The target was a YkuD domain-containing protein from unclassified Cyanobacteriota.

Target sequence: MGMSYMLTFFMDLRPSNTLLEGRMILTKNGELIDIYRATSGSVGNQDRDDTDSKGRGAIPATMEVGLKNYWVETKAIPMPNKKGIEGNFYAIKPFTVSVGGVQRGDFGVHADANVPGSAGCIVLPPDGNGWKVFQERMRDISKEGVGRVPLQVVYW

Starting minibinder sequence: DELEFLEELSENLTEEEKKYFLKAYKAIKEFIKLNKEDIKEYEFSKKTLKKIFEVVKEDPEYKKYLSPKIIDSIVDKALEILDVYN

Predicted complex (target, then binder):
């Protein structure tokens, strides 16, 4: 229980014809460290009813899948040639979850590259400094010997 | 109790404001429920929790309808109902 990092992703899931945006926060021992702009899911597929829509909807809420938390791995997986990622990928565990009998998974945190939004990954916009700062934080946390950070997903 | 709180806090809100109030209440309550033990163990201050949810309010839809005072009241009630500090 020494150094305790936590990530929390918040978003208002609703019908929309534009890409919705939420916030992801990093805390350390209960103190707020960073705030990132972030989204999950693709345009038109970010309603609460879409979290069981494989390949389109937002990552399911933590409580929706019966978890206390997901985990974000702090060591990047470089995917420079993967369309839609084109850079570092921070895996989200467990690899697969079940929502309403539908299996979804292979989630991660990465930049929102050429295609707005994601198939379920939590993506940070390329503008501003958020993605750069997130990568610096994950690198620093990994160097402290912390291989994964709990992630909670809470929707409005 | 909870219903009375929701009615009293929302009684002077427009229908649109009530919509965002209820969504915020649900989300804050879920976050606190998921983190009850960590909040106790690391002694998250009420100030830090309120700050977290004020930052989430930066969403243009929520910023328009929810005051910091409303967010503060929601956090306090969720902590009370979930018996976090007992």
């Amino acid at each position: 229980m020494g150094m305790s990092y936590m990530l929390t992703f918040f978003m208002d899931l609703r019908p929309s014809n534009t890409l919705l945006e939420g916030r992801m926060i990093l805390t350390k021992n209960g103190e707020l460290i960073d705030i990132y702009r972030a989204t999950s899911g693709s345009v038109g597929n970010q309603d609460r009813d879409d979290t069981d829509s494989k390949g389109r909807g937002a990552i399911p809420a933590t409580m929706e899948v019966g978890l206390k938390n997901y985990w974000v791995e702090t060591k990047a997986i470089p995917m420079p040639n993967k369309k839609g990622i084109e850079g570092n990928f921070y895996a989200i565990k467990p690899f697969t979850v079940s929502v309403g009998g539908v299996q979804r998974g292979d989630f991660g945190v990465h930049a929102d590259a050429n295609v707005p939004g994601s198939a379920g990954c939590i993506v940070l916009p390329p503008d501003g400094n958020g993605w750069k700062v997130f990568q610096e934080r994950m690198r620093d946390i990994s160097k402290e010997g912390v291989g994964r950070v709990p992630l909670q997903v809470v929707y409005w | 109790d909870e219903l009375e709180f929701l009615e009293e806090l929302s009684e002077n809100l427009t229908e649109e404001e009530k919509k965002y109030f209820l969504k915020a209440y649900k989300a804050i309550k879920e976050f606190i429920k998921l983190n009850k033990e960590d909040i106790k163990e690391y002694e998250f201050s009420k100030k830090t929790l309120k700050k977290i949810f004020e930052v989430v309010k930066e969403d243009p839809e929520y910023k328009k309808y929810l005051s910091p005072k409303i967010i503060d009241s929601i956090v306090d009630k969720a902590l009370e109902i979930l018996d976090v500090y007992n």

All structures here were modeled, and the binding outcomes drawn from them are predictions, not measurements.

## Variant 1

F31Q+Y62F was a poorer predicted binder than the starting design, which remained the current lead. On the binder's second helix, F31 had packed against target T8, F10 and V154, while the binder's loop residue Y62 lay against target D12 and W156. The variant could not be docked with confidence. Putting a polar amide on a largely hydrophobic surface seemed a bigger disturbance than removing a hydroxyl.

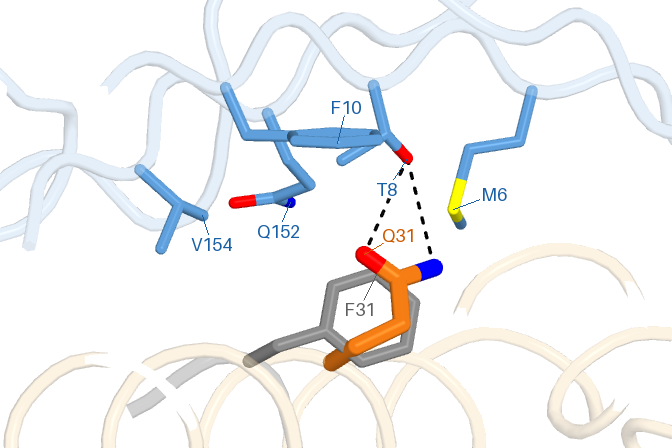
F31Q near target T8, F10 and V154, with the old side chain gray, the new one orange and target residues blue. Each close-up shows one of several predicted models, with close polar atoms joined by dashes; only those that persist from model to model count as bonds in the text.

## Variant 2

E61P+Y62F raised computed binding sharply and became the current lead. The binder's F62 kept tyrosine's contacts with target D12 and W156, and P61, like the glutamate, only grazed target R14. Elsewhere, binder E30 reached target V154 and binder F44 reached target M6. Proline may have stiffened the loop, though the contacts did not separate the two changes. Since Y62F was tolerated here, F31Q was the likelier culprit in the first variant.

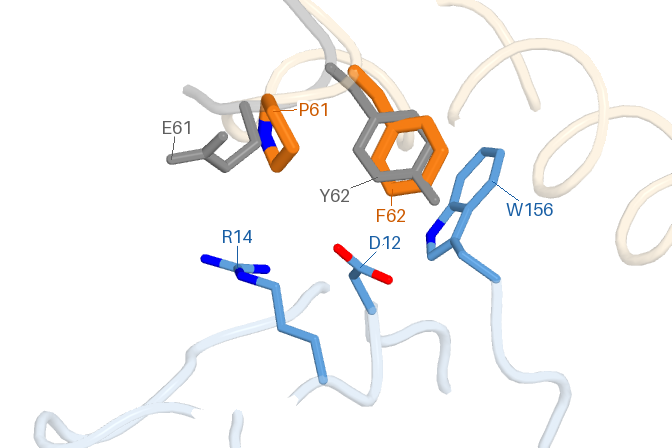
E61P and Y62F beside target D12, R14 and W156.

## Variant 3

L34H+I52V+F62T was predicted to diminish binding greatly. On the second helix, binder L34 had nestled among target T62, M63, K68 and Q152; histidine retained only M63 and K68. Binder V52 preserved isoleucine's contacts with target F10 and I25, but threonine at binder position 62 left target D12 and scarcely reached W156. Thinner packing at positions 34 and 62 was a plausible cause.

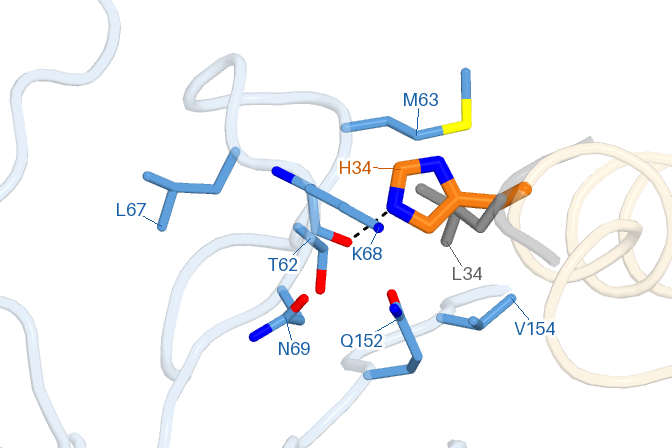
L34H among target T62, M63, K68 and Q152.

## Variant 4

With K23I+K26Y+F31L, computed binding fell steeply and no reliable pose emerged. All three sat on the binder's second helix. K23 had formed a salt bridge with target D12 and leaned on W156, while K26 had merely been near target R48. Isoleucine could not supply that bridge, and leucine probably covered less of target M6, T8, F10 and V154 than the F31 ring had.

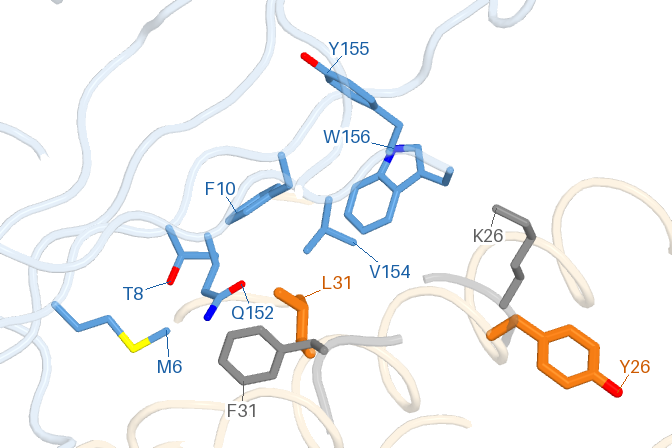
F31L and K26Y with target F10, V154 and W156.

## Variant 5

K23I+A27D+F62I was a much poorer predicted binder, again without a convincing pose. Binder K23, A27 and F62 had all touched W156, the target's last residue. Together the changes removed the bridge to target D12, placed a carboxylate beside the tryptophan and took away an aromatic neighbor. Any of these could have been costly.

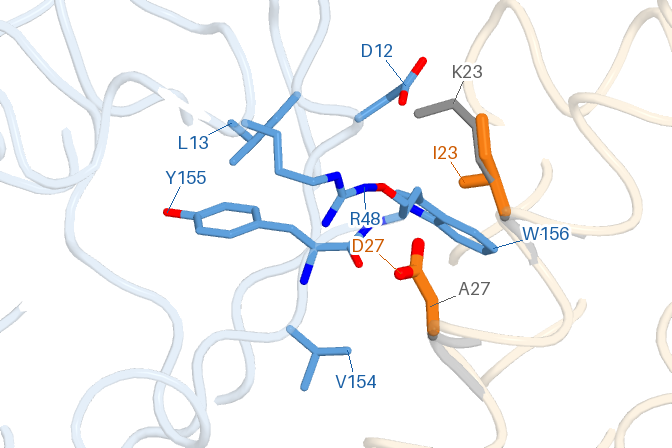
K23I and A27D, laid onto the earlier design's pose, near target D12 and W156.

## Variant 6

K33E+D38N was predicted to boost binding and took over as the current lead. On the second helix, binder E33 packed against target M63 just as lysine had, while N38 gave up aspartate's salt bridge to target K68, which was apparently dispensable. New hydrogen bonds ran from binder K23 and T48 to the backbone of target W156 and G30, respectively. The binder may have seated slightly differently, but the local contacts did not explain the gain.

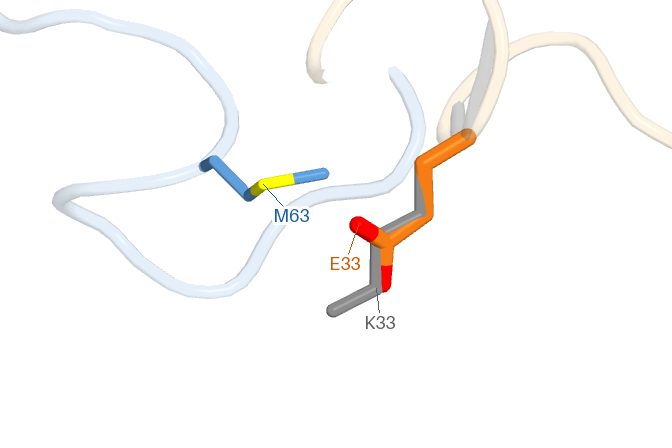
K33E beside target M63.

## Variant 7

Computed binding dropped a long way with A27S+E43K. Binder S27 stayed against target W156 and added a hydrogen bond to the backbone of target Y155. In the loop after the second helix, however, K43 lost the backbone hydrogen bond that E43 had made with target G30. Binder E30 and E33 also slipped off target V154 and M63, so even serine may have nudged the helix out of place.

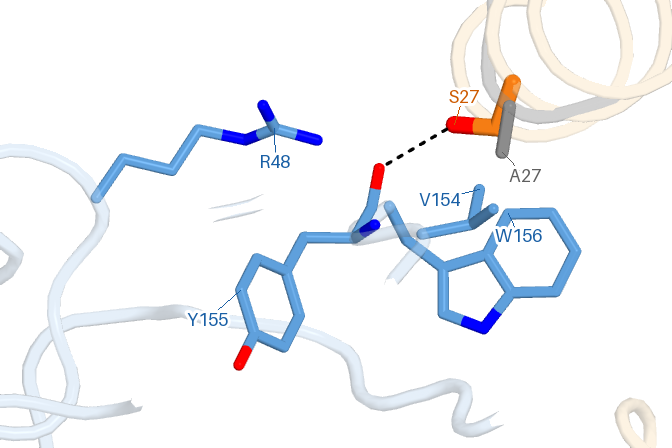
A27S near target V154, Y155 and W156.

## Variant 8

A27L+L34K made a far poorer predicted binder. The binder's L27 still touched target W156, but K34 only brushed target M63 and Y155 in place of leucine's close packing. The pose shifted, and binder K23 came away from target W156. Extra bulk at position 27 could have pushed the helix outward, while lysine probably suited the nonpolar site beside target M63 poorly.

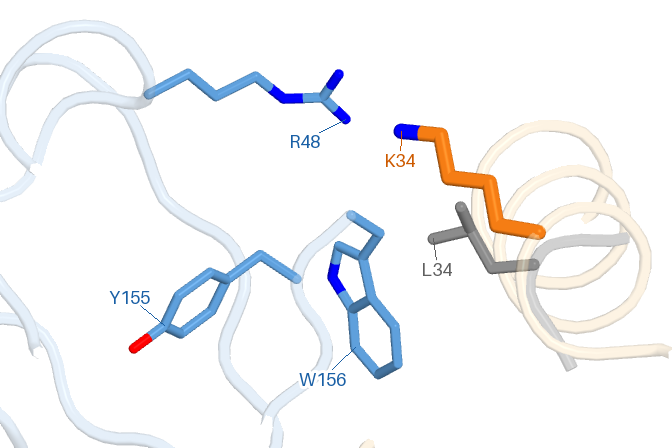
L34K with target R48, Y155 and W156, the old binder laid onto the new pose.

## Variant 9

E30K+F53L+E58R was predicted to diminish binding severely. Binder E30 had packed on target M63 and V154, whereas K30 ended up near target R48. On the third helix, L53 lost phenylalanine's hold on target F10 and W156, and R58 faced target R23, against which glutamate had rested. The binder moved and its K23 lost the bridge to target D12. Repulsion from the arginines and the missing ring probably both mattered.

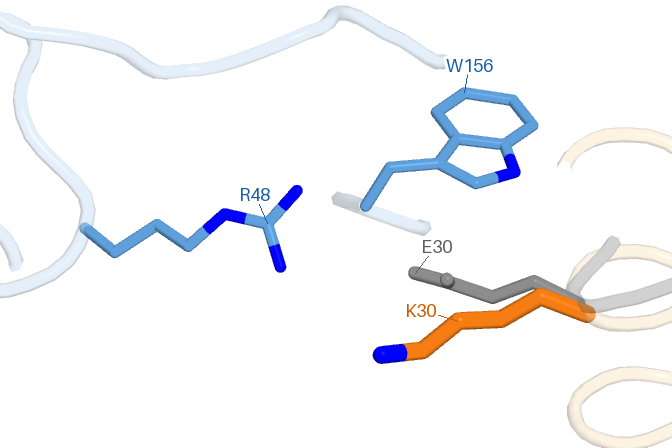
E30K with target R48 and W156, the old binder laid onto the new pose.

## Variant 10

K23E+D59S sent computed binding far down and left the docking uncertain. Binder K23 had paired with target D12, and binder D59, at the end of the third helix, with target R14. Neither new side chain could preserve its salt bridge, and glutamate would be expected to repel D12. Any relief of the like-charge pairings with target R48 and D12 was apparently not enough.

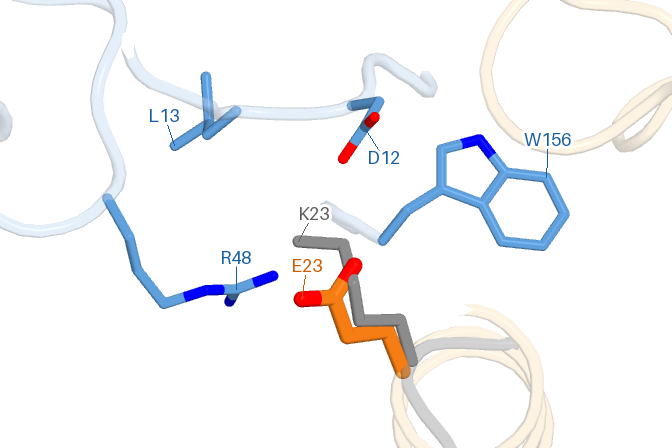
K23E, laid onto the earlier design's pose, near target D12, R48 and W156.

## Variant 11

F31K+F53L+E58Y was a far poorer predicted binder, with no dependable placement on the target. Binder F31 and F53 had converged on target F10 from separate helices, and E58 had rested on target R23. Losing both rings, with a charge replacing one, probably dismantled the hydrophobic center of the interface. The tyrosine's part could not be judged.

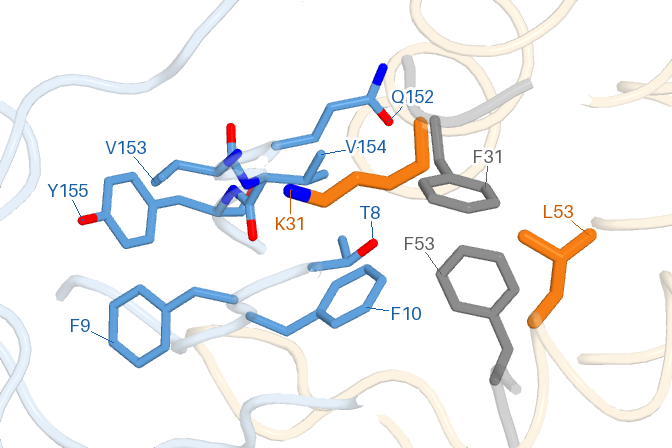
F31K and F53L, laid onto the earlier design's pose, around target T8, F10 and V154.

## Variant 12

For L34Y+E43K+V56D, computed binding went down heavily. Binder Y34 kept target T62 and M63 and hydrogen-bonded to the backbone of L67, but left K68 and Q152. Binder K43 again lacked the backbone bond to target G30. On the third helix, V56 had fitted among target F10, R23 and W156, and aspartate made little contact there. Despite the nearby arginine, that site seemed to favor a nonpolar side chain.

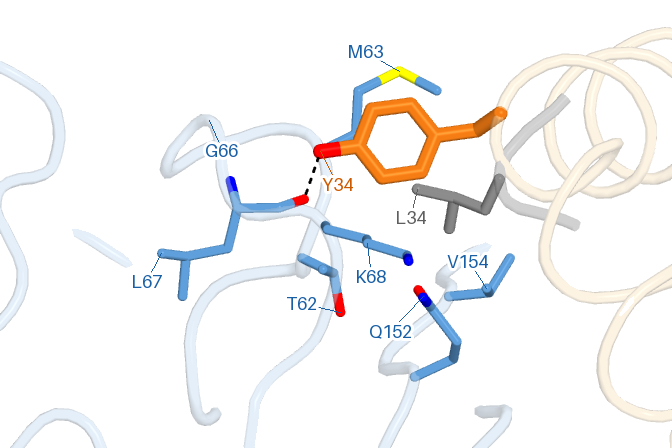
L34Y near target T62, M63 and L67.

## Variant 13

A24M+L34Y was also predicted to diminish binding by a wide margin. Binder M24 touched target W156 as alanine had, and Y34 again traded target K68 and Q152 for L67. Binder K23 lost its hydrogen bond to the backbone of target W156. Both replacements were larger than the originals, so crowding along the second helix was a reasonable suspicion.

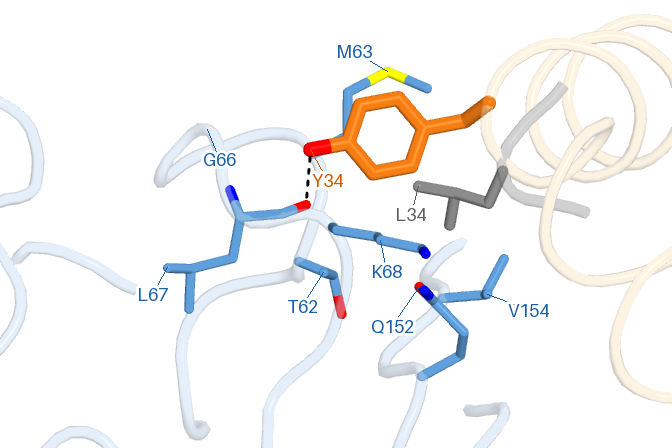
L34Y with target M63, L67, K68 and Q152.

## Variant 14

V56I+E58D produced a much poorer predicted binder, conservative as both changes were. Binder I56 retained target W156 but lost F10 and R23, and the shorter D58 hardly reached target R23. Binder F31 also parted from target M6. The third helix appeared sensitive to a single carbon added or removed, though either change could have been responsible.

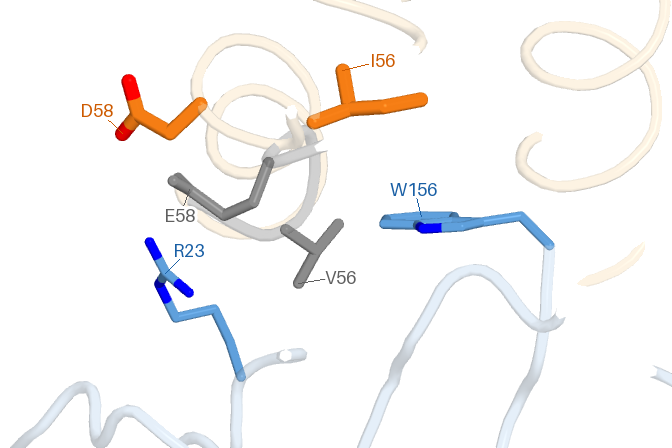
V56I and E58D near target R23 and W156, the old binder laid onto the new pose.

## Variant 15

Computed binding declined sharply with A27Q+F62D. Binder Q27 still met target W156, but D62 abandoned that tryptophan and brought a like charge close to target D12. The pose changed, drawing binder K23 and A24 off target W156 too. Repulsion and added bulk may have combined to open this end of the interface.

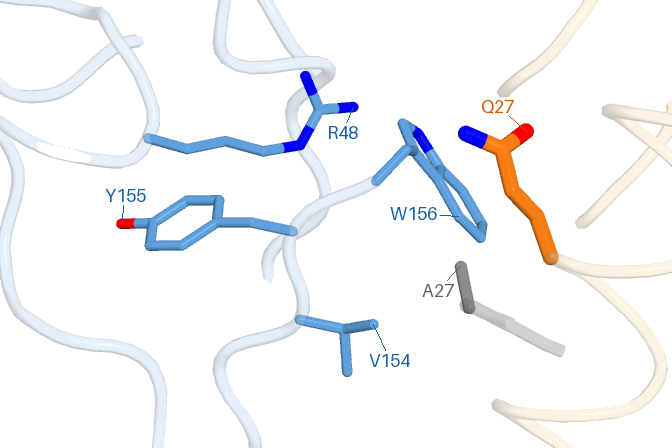
A27Q near target R48, Y155 and W156.

## Variant 16

E33R+E43D+F62E was a far poorer predicted binder. Binder R33 barely reached target M63, D43 lost the backbone bond to target G30, and E62 had no lasting contact where phenylalanine had covered target D12 and W156. The binder shifted again. As with threonine and aspartate, a polar residue at position 62 seemed unable to replace the ring's packing.

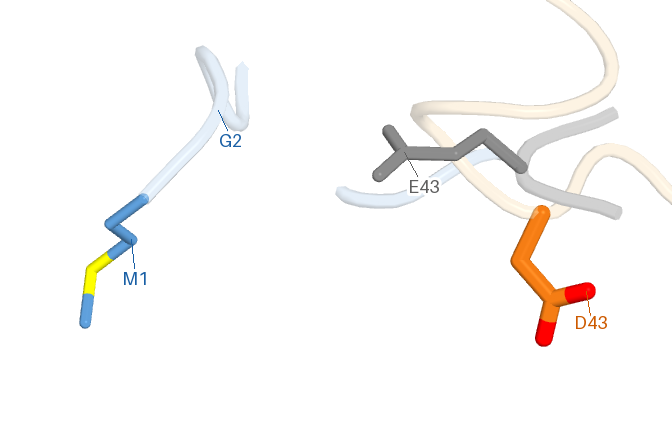
E43D with target M1 and G2.

## Variant 17

L9K+E43Q+P60A was predicted to boost binding and became the current lead. Position 9, on the binder's first helix, had no steady target contact before or after. Binder Q43 exchanged the backbone bond to target G30 for packing on M3, so that bond was evidently not essential. A60 lightly touched target D12 and W156, where proline had made no steady contact. Nearby, binder D59 settled against target G22 and R23, and P61 against target D12. Removing P60 may have let the loop lie closer, but no change was tested alone.

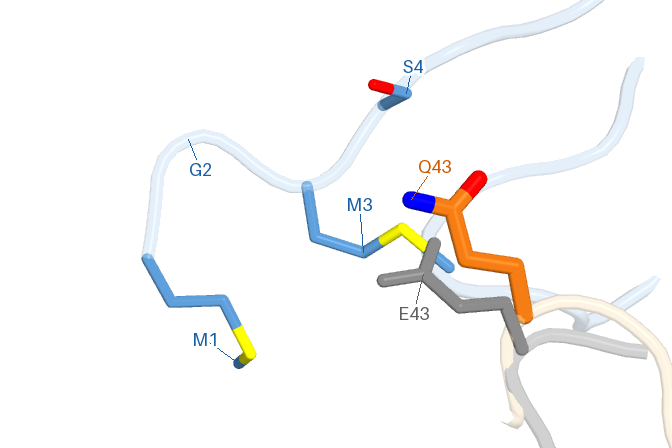
E43Q beside target M3 and S4.

## Variant 18

Q43R+A60N left computed binding essentially unchanged, and the current lead stood. Binder R43 packed on target M3 as glutamine had. Binder N60 gained packing on target W156, as did A24 and F53, while F62 lost it. These exchanges may have offset one another.

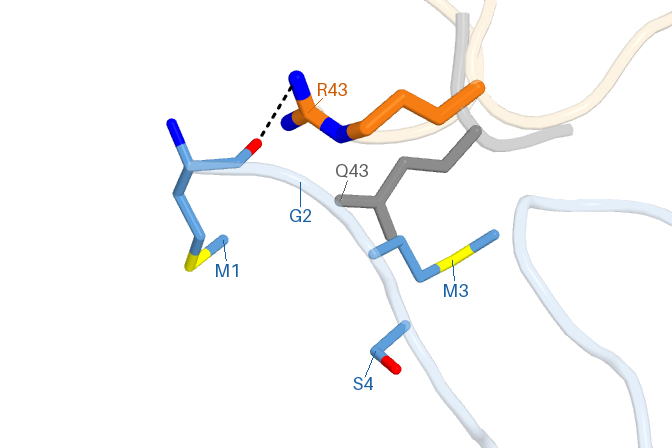
Q43R beside target M3 and S4.

## What the predictions favored

The best design was variant 17, a far better predicted binder than the start, with a confidently modeled interface. It carried L9K+K33E+D38N+E43Q+P60A+E61P+Y62F.

Final sequence: DELEFLEEKSENLTEEEKKYFLKAYKAIKEFIELNKENIKEYQFSKKTLKKIFEVVKEDAPFKKYLSPKIIDSIVDKALEILDVYN

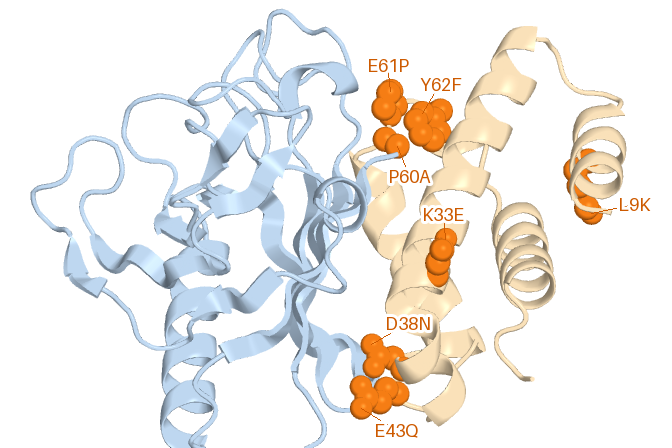
The final complex, with the target pale blue, the binder pale orange and side chains differing from the start as orange spheres.

Because changes always came in groups, the preferences at individual positions remained inferences. The predictions favored a hydrophobic center, with binder F31 on target T8, F10 and V154, F53 on target F10, and a compact V56 among target F10, R23 and W156. Around target W156 they favored a small alanine at binder position 27, an aromatic ring at 62 and a lysine at 23 bridging to target D12. Toward the other end, binder L34 fitted beside target M63, flanked by glutamates at 30 and 33. The binder's loop positions 43 and 60 allowed more variety.

The models argued against replacing the central phenylalanines, enlarging binder positions 24, 27 or 56, and putting polar or bulkier residues at 34. They also disfavored new acids facing target D12 and new bases facing target R23 or R48. An added hydrogen bond at binder position 27 or 34 never rescued a variant that had lost packing elsewhere.